# Designing a minibinder against a Wolfebacteria RNA polymerase alpha C-terminal domain protein

This site asks a binder to cover an exposed hydrophobic surface while accommodating the positive charges beside it. A target helix presents valine, leucine and two phenylalanines, with a lysine and an arginine at one end, and a largely nonpolar loop and another helix lie nearby. The target is an RNA polymerase alpha subunit C-terminal domain-containing protein from Candidatus Wolfebacteria, and the sequence shown may be one domain of it. All structures and binding outcomes here are computational predictions, and none has been measured.

Target sequence: MNRKFINKKGRKMKNSSEQKRLTVIKFLLGFASSTELIDDRIKNIMERVLVEGETLVRIAKDLDLSAPYVGQLFRVGFSKIRHGLSFLGEKDMASAKENLSEFSTLSIRAQNCLKRSGIKNFDDLKKFSKPDLLGCSNFGKKSLVEIEEFLAKKGLPPLKD

Starting binder: DDERNFRLLSLIARSLAYMSDEKTREKIAKESISLGKKVLSPENFEKLKPIVEEALAYAASNQ

Predicted complex (target, then binder):
């Protein structure tokens, strides 16, 4: 009896928890569309199914498409969102925690430069020179000074020339 | 439930770290905080805030 309700036209009896969940789903779909993980047609289909509770058959009729094809578009959208968020969140979260634990006092700009360069810890950082870091996009002399001050505070050797 | 909503908002927040468009990034961050305040428990909302802030700071360092 866990069949999800169809709340399209008869949306009454929504409790506070259900309303909150639907609002988060709608936000997620807006985010996925704005970041081009899904296009607007797929966003519309997913929103109609997940938030409005419409059937694939009804959506297909309205769009003059086959129900199997609408189902395919829904599954493609779900897959793209799942992979896009999972790839970014899980992989980058592990890297972000590692970087923060070692470089937490640096500005985020400096931390991002180190991460893009594959620098995960002090042992990695020791192998890079000042010119190597200055070659990074959006990395400037101010960030370089910050890294040098950071190394001095930790009692580590300065960057190579 | 509360934990599921928190995980979803946290994933979106962490994704902001790698978004290049500053205006869109800031807009989504503001919307995430506003929504998190409304839909999360106080405990999970307090956990969400630093995640968003760290992601924005991370992204700004990439500019």
């Amino acid at each position: 009896m866990n069949r999800k309700f169809i709340n399209k036209k008869g949306r009454k009896m929504k409790n506070s928890s259900e309303q909150k969940r639907l609002t988060v789903i709608k936000f997620l779909l807006g985010f996925a569309s704005s970041t081009e993980l899904i296009d607007d047609r797929i966003k519309n289909i997913m929103e109609r199914v997940l938030v409005e509770g419409e059937t694939l058959v009804r959506i297909a009729k309205d769009l003059d498409l086959s129900a199997p094809y609408v189902g395919q578009l829904f599954r493609v959208g779900f897959s793209k969102i799942r992979h896009g968020l999972s790839f970014l969140g899980e992989k980058d979260m592990a890297s972000a925690k590692e970087n923060l634990s070692e470089f937490s006092t640096l500005s985020i700009r400096a931390q991002n430069c180190l991460k893009r360069s594959g620098i995960k810890n002090f042992d990695d950082l020791k192998k890079f020179s000042k010119p190597d870091l200055l070659g990074c996009s959006n990395f400037g002399k101010k960030s370089l000074v910050e890294i040098e001050e950071f190394l001095a505070k930790k009692g580590l050797p300065p960057l190579k020339d | 439930d509360d934990e599921r909503n928190f995980r979803l908002l946290s994933l979106i927040a962490r994704s902001l770290a790698y978004m290049s468009d500053e205006k869109t990034r800031e807009k989504i961050a503001k919307e995430s905080i506003s929504l998190g305040k409304k839909v999360l428990s106080p405990e999970n909302f307090e956990k969400l805030k630093p995640i968003v802030e760290e992601a924005l700071a991370y992204a700004a360092s990439n500019q």

The binder has 63 residues in three helices. Every mutation is in the binder, and each mutant is compared with the parent sequence, the best design up to that point. Mutations are carried forward only when a mutant becomes the new parent.

## 1. A60S

Binder Ala60, late in helix 3, has no lasting contact with the target. With serine there, the design is about as likely to bind, by the model. The added hydroxyl finds no partner, which probably explains the lack of effect.

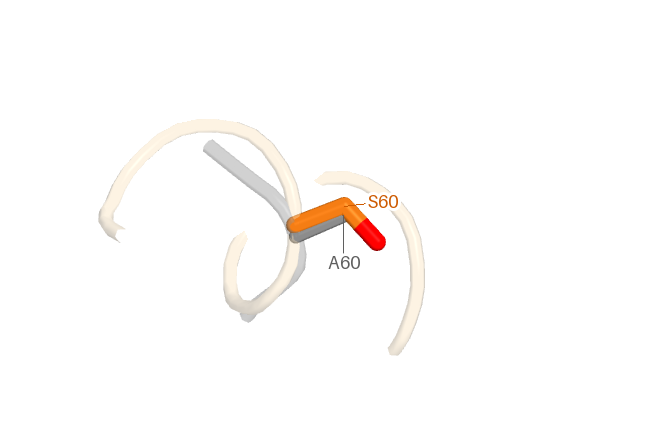
A60S in close-up, with the old binder laid onto the new pose, the old side chain gray and the new one orange; target residues, blue in these views, are too distant to be drawn here. Each close-up shows one of several predicted models, with close polar atoms joined by dashes; only those that persist from model to model count as bonds in the text.

## 2. Q63L

Gln63 ends the binder chain and stays clear of the target. With leucine in its place, the model sees no real change in the chance of binding. Although the binder repositions, leucine also goes without a steady partner, so its hydrophobic surface seems unused.

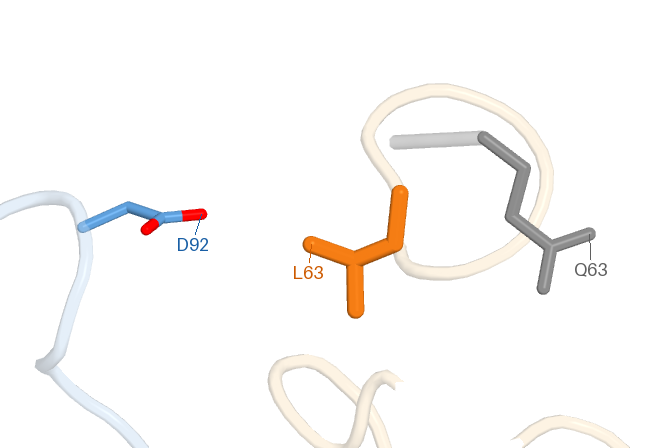
Q63L near target Asp92, with the old binder laid onto the new pose.

## 3. N62P

Binder Asn62, at the end of helix 3, also lies outside the interface. Proline leaves the predicted likelihood of binding where it was. The binder sits differently, but the new residue engages nothing. Proline disrupts helices, yet this close to the terminus there is presumably little to disrupt.

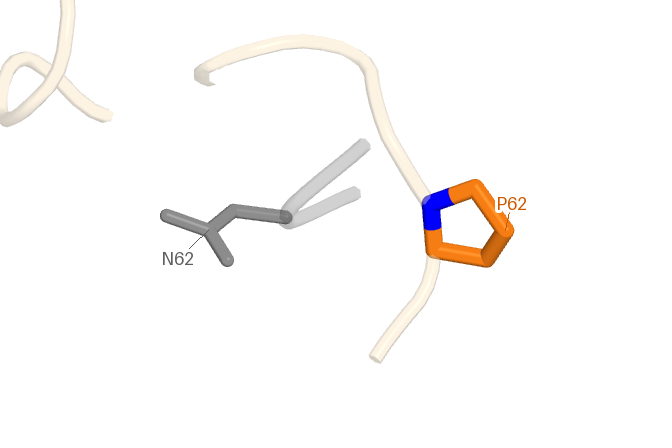
N62P with the old binder laid onto the new pose and no target residue near enough to draw.

## 4. L8T

Leu8, in binder helix 1, rests against target Val24. The threonine mutant is far more likely to bind, by the model, and becomes the parent sequence.

The binder settles into a new position, where Thr8 keeps the Val24 contact, reaches target Leu28 and hydrogen-bonds to target Arg21. Threonine probably suits this boundary because it offers both a methyl group for the nonpolar surface and a hydroxyl for the arginine. The gain comes even though binder Arg4 now lies near the like charge of Arg21.

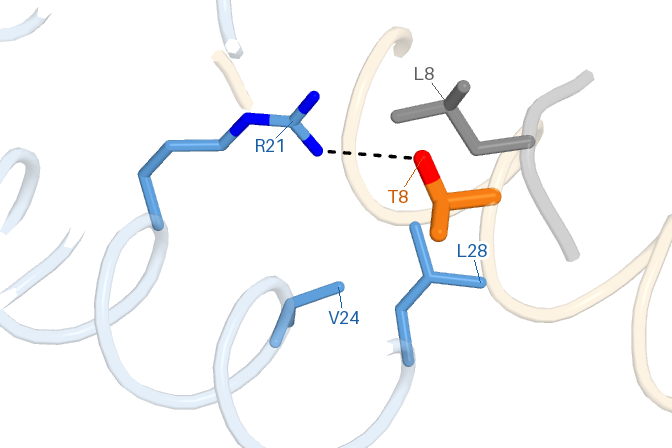
L8T with target Arg21, Val24 and Leu28.

## 5. K38S

Lys38, in binder helix 2, only grazes target Lys20. By the model, serine makes binding neither more nor less likely. The binder moves, and Ser38 brushes Lys20 just as lightly. The two lysines apparently interact too little for removing one charge to matter.

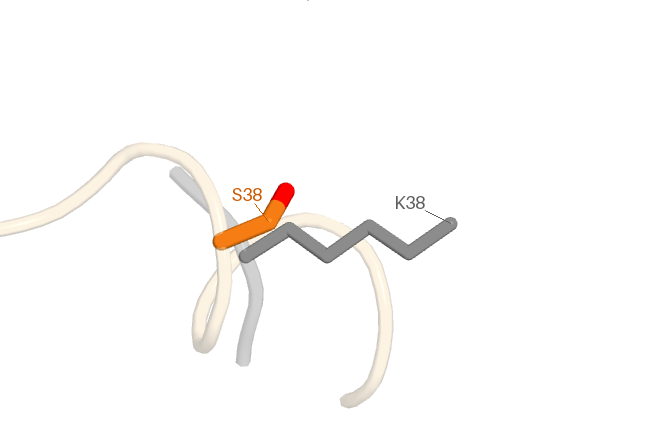
K38S, with no target residue close enough to be shown.

## 6. D1N and L9R

Binder Asp1 hydrogen-bonds to target Ser17, while Leu9 in helix 1 lies against target Val24 and Phe27. This double mutant is far less likely to bind, by the model.

No reliable bound arrangement emerges, so there are no new contacts to read. Putting a charged arginine against two hydrophobic residues is a plausible cause, but this mutant cannot separate that from the loss of the aspartate.

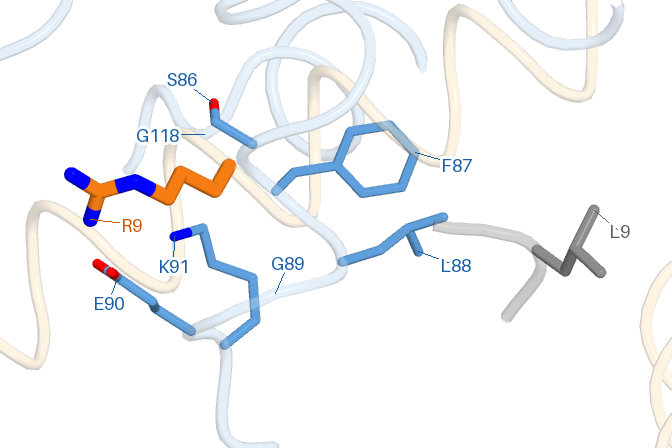
L9R with the mutant laid onto the parent's pose, showing target Ser86 through Lys91 and Gly118.

## 7. Y18E and K38E

Tyr18, at the end of binder helix 1, contacts Phe87 and Leu88 in the target loop, and binder Lys38 skims target Lys20. With both turned to glutamate, the modelled chance of binding holds steady.

Glu18 keeps only a faint contact with Leu88, and Glu38 forms no salt bridge with Lys20. Binder Ser15 picks up target Phe31. Neither original side chain looks essential, although opposing effects could cancel.

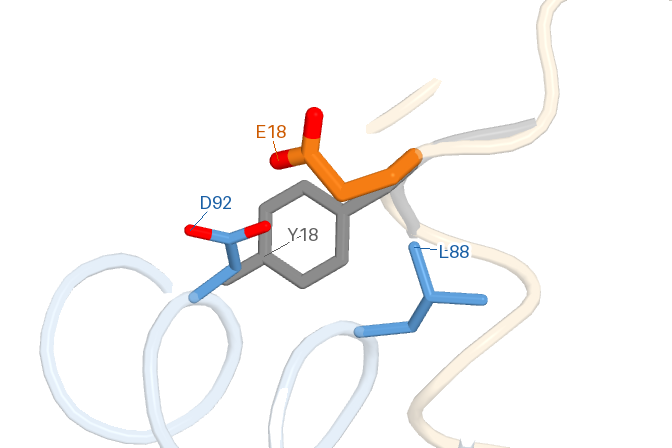
Y18E with target Leu88 and Asp92, the old binder laid onto the new pose.

## 8. R4Q

Arg4, in binder helix 1, leans against target Arg21, bringing two positive charges together. The glutamine mutant is, by the model, about as likely to bind as its parent. Gln4 preserves the contact without the charge, which suggests that the repulsion costs little, perhaps because water screens it.

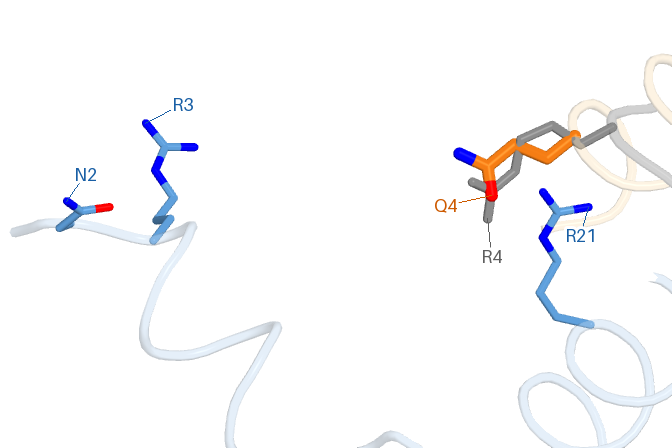
R4Q with target Asn2, Arg3 and Arg21.

## 9. R14H and V39M

Arg14 in binder helix 1 lightly touches target Leu88, and Val39 in helix 2 sits against target Lys20 and Val24. Together the mutations make binding less likely, by the model.

The binder changes position and His14 loses touch with the target. Met39 retains both neighbors and adds target Thr23, while binder Ser15 reaches target Phe31. The contacts do not explain the decline, and either mutation could be responsible.

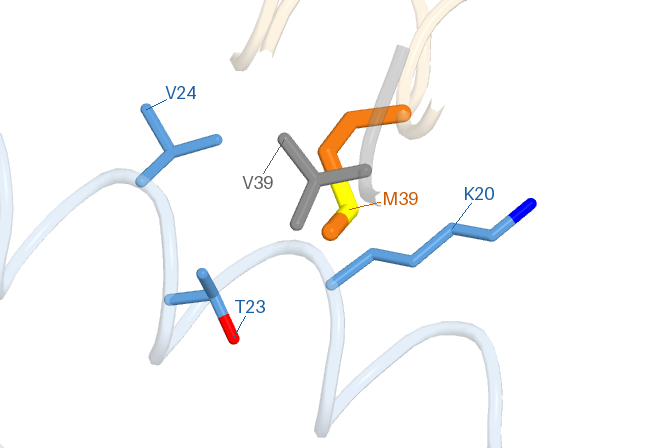
V39M with target Lys20, Thr23 and Val24.

## 10. N5R

Asn5, in binder helix 1, hydrogen-bonds to target Arg21 and touches both that residue and Val24. With arginine in its place, the model finds binding far less likely.

Arg5 lies against target Lys20 and Val24, and the hydrogen bond is gone. As the binder moves, the charge of its Arg4 draws away from Arg21 and its Leu9 comes off Val24. Asparagine can accept a hydrogen bond from arginine, whereas a second arginine cannot. The extra length and positive charge probably also unsettle the neighboring hydrophobic contacts.

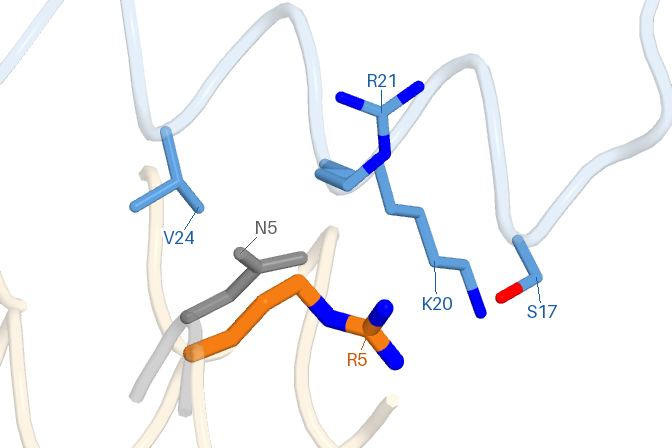
N5R with target Ser17, Lys20, Arg21 and Val24.

## 11. I28Y

Ile28, in binder helix 2, has one partner, target Phe31. Tyrosine makes the design more likely to bind, by the model, and this mutant takes over as the parent sequence.

In an adjusted pose, Tyr28 contacts target Phe27, Phe31 and Ser34, and hydrogen-bonds to Ser34 and the backbone of target Gly30. Binder Met19 also reaches Phe31. The likely advantage is that the ring covers more of the aromatic patch while the hydroxyl finds polar partners at its edge, where glycine leaves the backbone accessible.

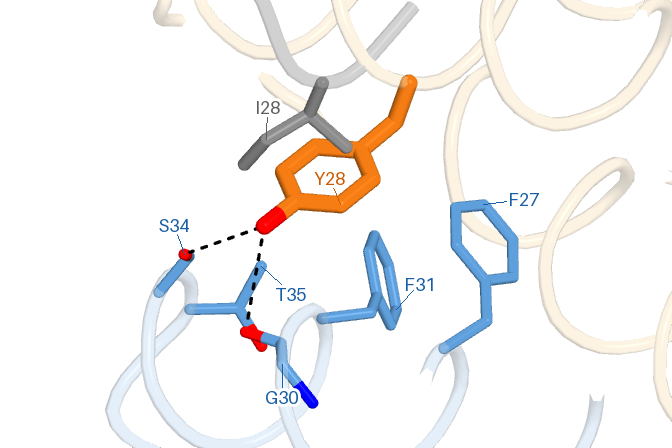
I28Y with target Phe27, Gly30, Phe31, Ser34 and Thr35.

## 12. D1S and R4E

Binder Asp1 hydrogen-bonds to target Ser17, and binder Arg4 sits near the positive charge of target Arg21. Changing both has no appreciable effect on the predicted chance of binding.

Glu4 forms a salt bridge with Arg21, but Ser1 lets go of the target and binder Tyr28 loses its bond to the Gly30 backbone. Gains and losses may offset, or these end contacts may count for little. Since Asp1 can be replaced here, L9R becomes the likelier cause of the drop in mutant 6.

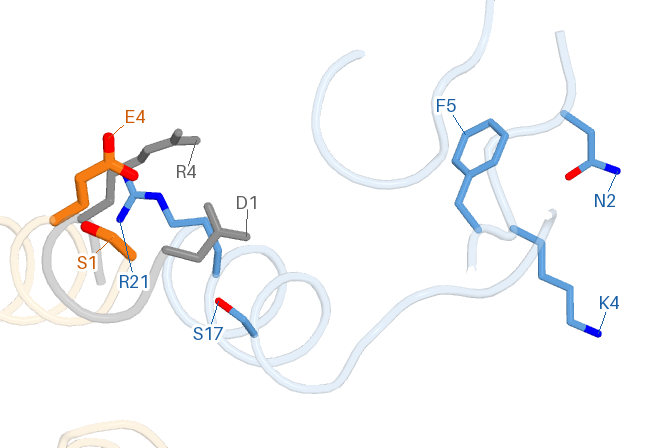
R4E and D1S with target Asn2, Lys4, Phe5, Ser17 and Arg21.

## 13. I12F and L35I

Ile12 in binder helix 1 fits against target Phe27, Leu28 and Phe31, and Leu35 in helix 2 meets target Val24 and Phe27. By the model, the pair of mutations leaves the design far less likely to bind.

Phe12 has the same three neighbors. Ile35 keeps Phe27 but trades Val24 for target Thr23, which binder Val39 now touches too. Such modest contact changes hardly account for the drop. A bulky ring or an altered branch point may spoil the fit, but neither mutation is tested alone.

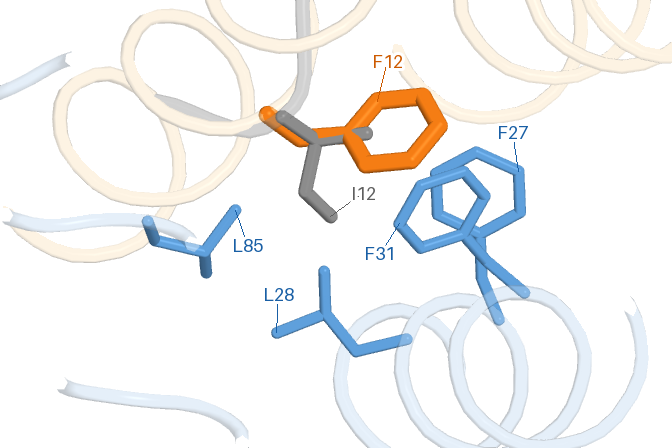
I12F with target Phe27, Leu28, Phe31 and Leu85, the old binder laid onto the new pose.

## 14. N62H

Binder Asn62 still has no regular partner on the target. The histidine mutant roughly matches its parent in modelled likelihood of binding. His62 remains outside the interface, and binder Tyr18 loses target Leu88 at no evident cost.

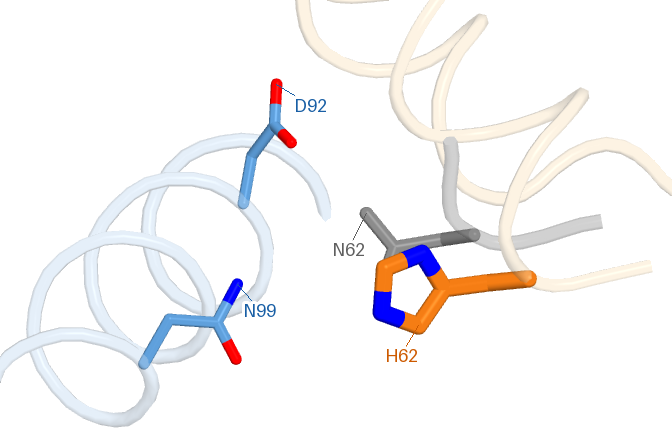
N62H with target Asp92 and Asn99.

## 15. Y18F

In this parent, binder Tyr18 lies against target Leu88 and Asp92. Removing its hydroxyl makes no real difference to how likely binding is, by the model. Phe18 keeps both contacts, so the hydroxyl appears dispensable.

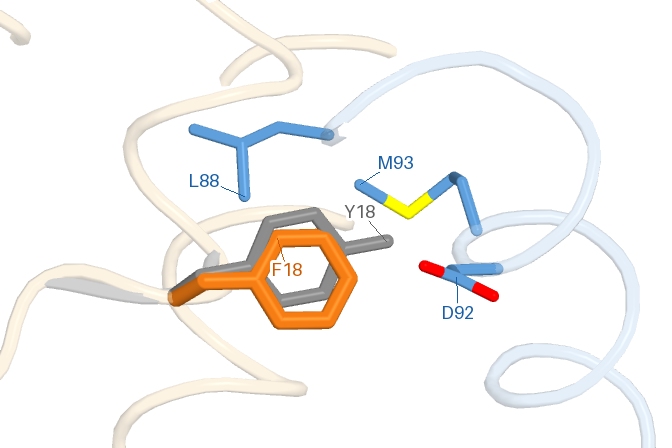
Y18F with target Leu88, Asp92 and Met93, the old binder laid onto the new pose.

## 16. Y18W

The same binder tyrosine, touching target Leu88 and Asp92, now becomes tryptophan. Binding is about equally likely, by the model. The binder reorients, Trp18 meets target Phe87 and Asn112, and binder Ser15 contacts target Phe31. Changing partners so freely suggests that position 18 has no well-defined pocket.

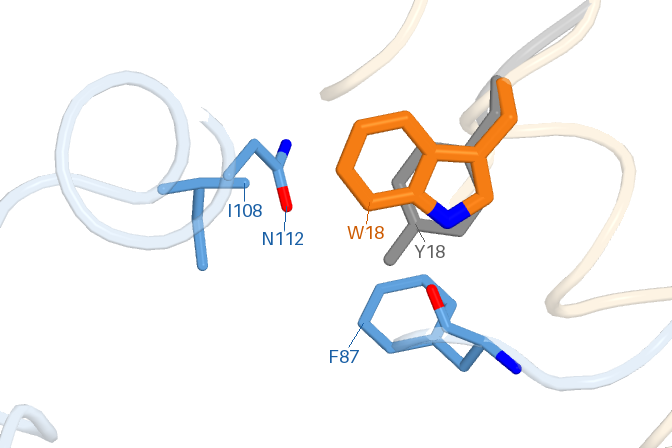
Y18W with target Phe87, Ile108 and Asn112, the old binder laid onto the new pose.

## 17. L11K and Y18V

Leu11, in binder helix 1, makes a glancing contact with target Leu85, and binder Tyr18 touches target Leu88 and Asp92. The double mutant is more likely to bind, by the model, and both mutations pass into the parent sequence.

Lys11 rests more fully against Leu85, presumably through its hydrocarbon stem, while Val18 has no lasting partner. The binder moves so that its Ser15 leaves Leu88 and its Tyr58, in helix 3, reaches target Met93. That rearrangement may be the benefit, but neither mutation can be credited alone.

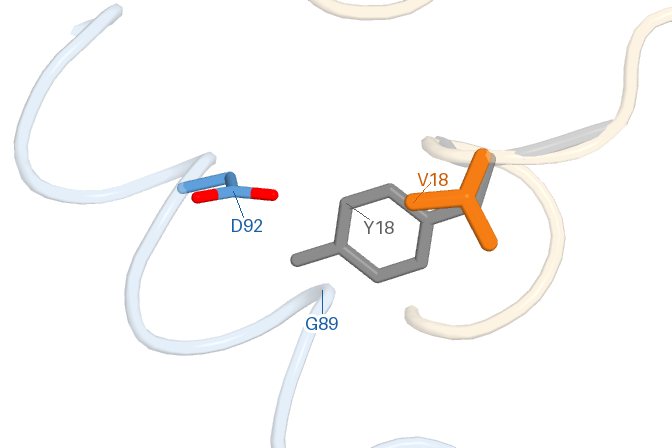
Y18V with target Gly89 and Asp92, the old binder laid onto the new pose.

## 18. K38Y

Binder Lys38 remains at the fringe of target Lys20. Tyrosine leaves the predicted odds of binding essentially unchanged. The ring only skims Lys20, and binder Tyr58 loses target Met93. Like serine and glutamate here, tyrosine seems too peripheral to matter.

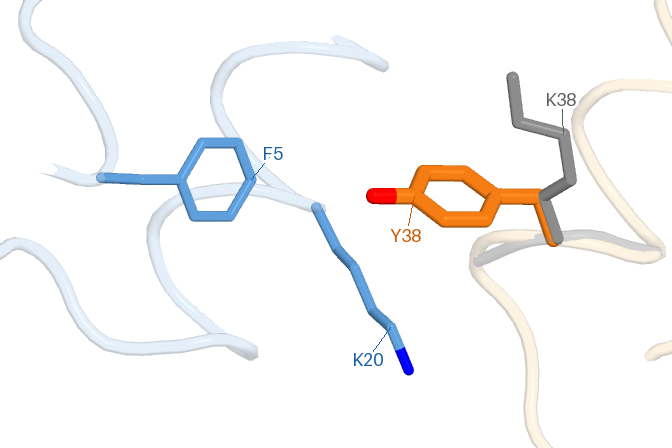
K38Y with target Phe5 and Lys20, the old binder laid onto the new pose.

## 19. E54V

Glu54, in binder helix 3, contacts target Met93. With valine, the design is more likely to bind, by the model, and the mutation is kept.

Val54 touches target Met93, Ala96 and Lys97. A compact nonpolar group probably suits methionine, alanine and the stem of lysine better than a carboxylate, which is costly to shield from water. Binder Tyr58 is off Met93, but binder Arg14 now contacts target Phe87 and hydrogen-bonds to the Leu88 backbone, including through its own main chain. Those bonds may contribute too.

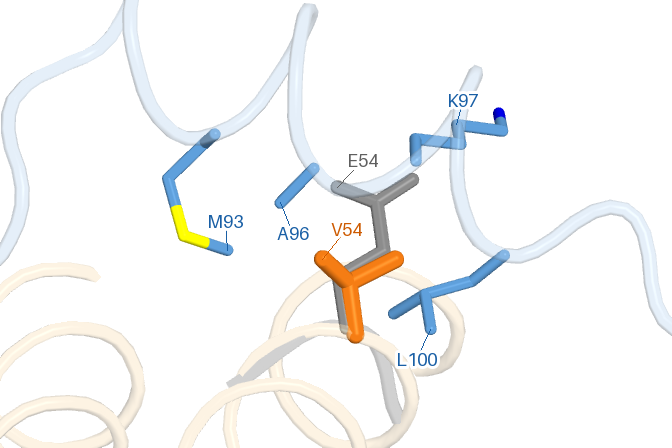
E54V with target Met93, Ala96, Lys97 and Leu100.

## The resulting design

The best design is mutant 19, which carries L8T, L11K, Y18V, I28Y and E54V. By the model, it is far more likely to bind than the starting binder, and its interface is predicted with confidence.

Final sequence: DDERNFRTLSKIARSLAVMSDEKTREKYAKESISLGKKVLSPENFEKLKPIVEVALAYAASNQ

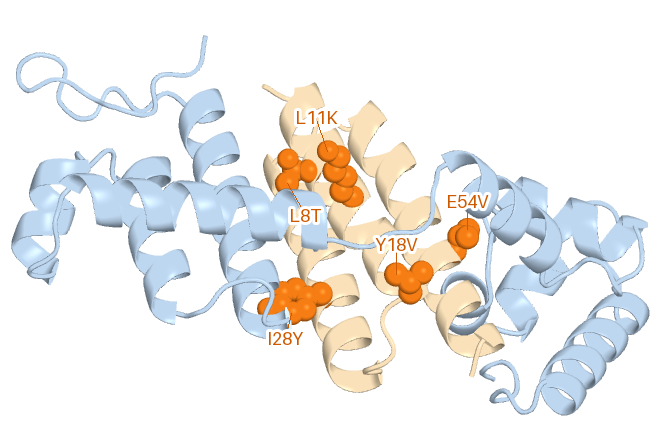
The whole final complex, with the target pale blue, the binder pale orange and side chains that differ from the start as orange spheres.

## What this target wants from a binder

The predictions favor an aliphatic center over target Val24, Phe27, Leu28 and Phe31, supplied by binder Leu9, Ile12, Leu35 and Val39. Every mutant that alters one of these fares worse, although each carries a second mutation. Avoid charge here, and treat even conservative changes of shape with caution.

At the edges of that patch, the model favors side chains that combine close contact with hydrogen bonding. Small, neutral Asn5 and Thr8 on the binder engage target Arg21, and arginine at position 5 is best avoided. At the other end, binder Tyr28 covers both phenylalanines and bonds to target Gly30 and Ser34.

A second surface runs from the target's Leu85–Leu88 loop to Met93, Ala96, Lys97 and Leu100. Binder Arg14, Ser15, Ala17 and Val18 meet the loop, while Ile51, Val54, Ala57 and Tyr58 face the helix. Valine is favored over glutamate at position 54. Lys11 and Val18 are supported only as a pair, and Lys11 has no steady target contact in the final complex.

The substitutions tried at binder positions 1, 4, 38, 60, 62 and 63 bring no predicted gain, even when one creates a salt bridge, and neither does swapping rings at position 18. The predictions instead favor preserving the hydrophobic center, pairing the polar groups around it and placing a small nonpolar side chain against target Met93 and Ala96.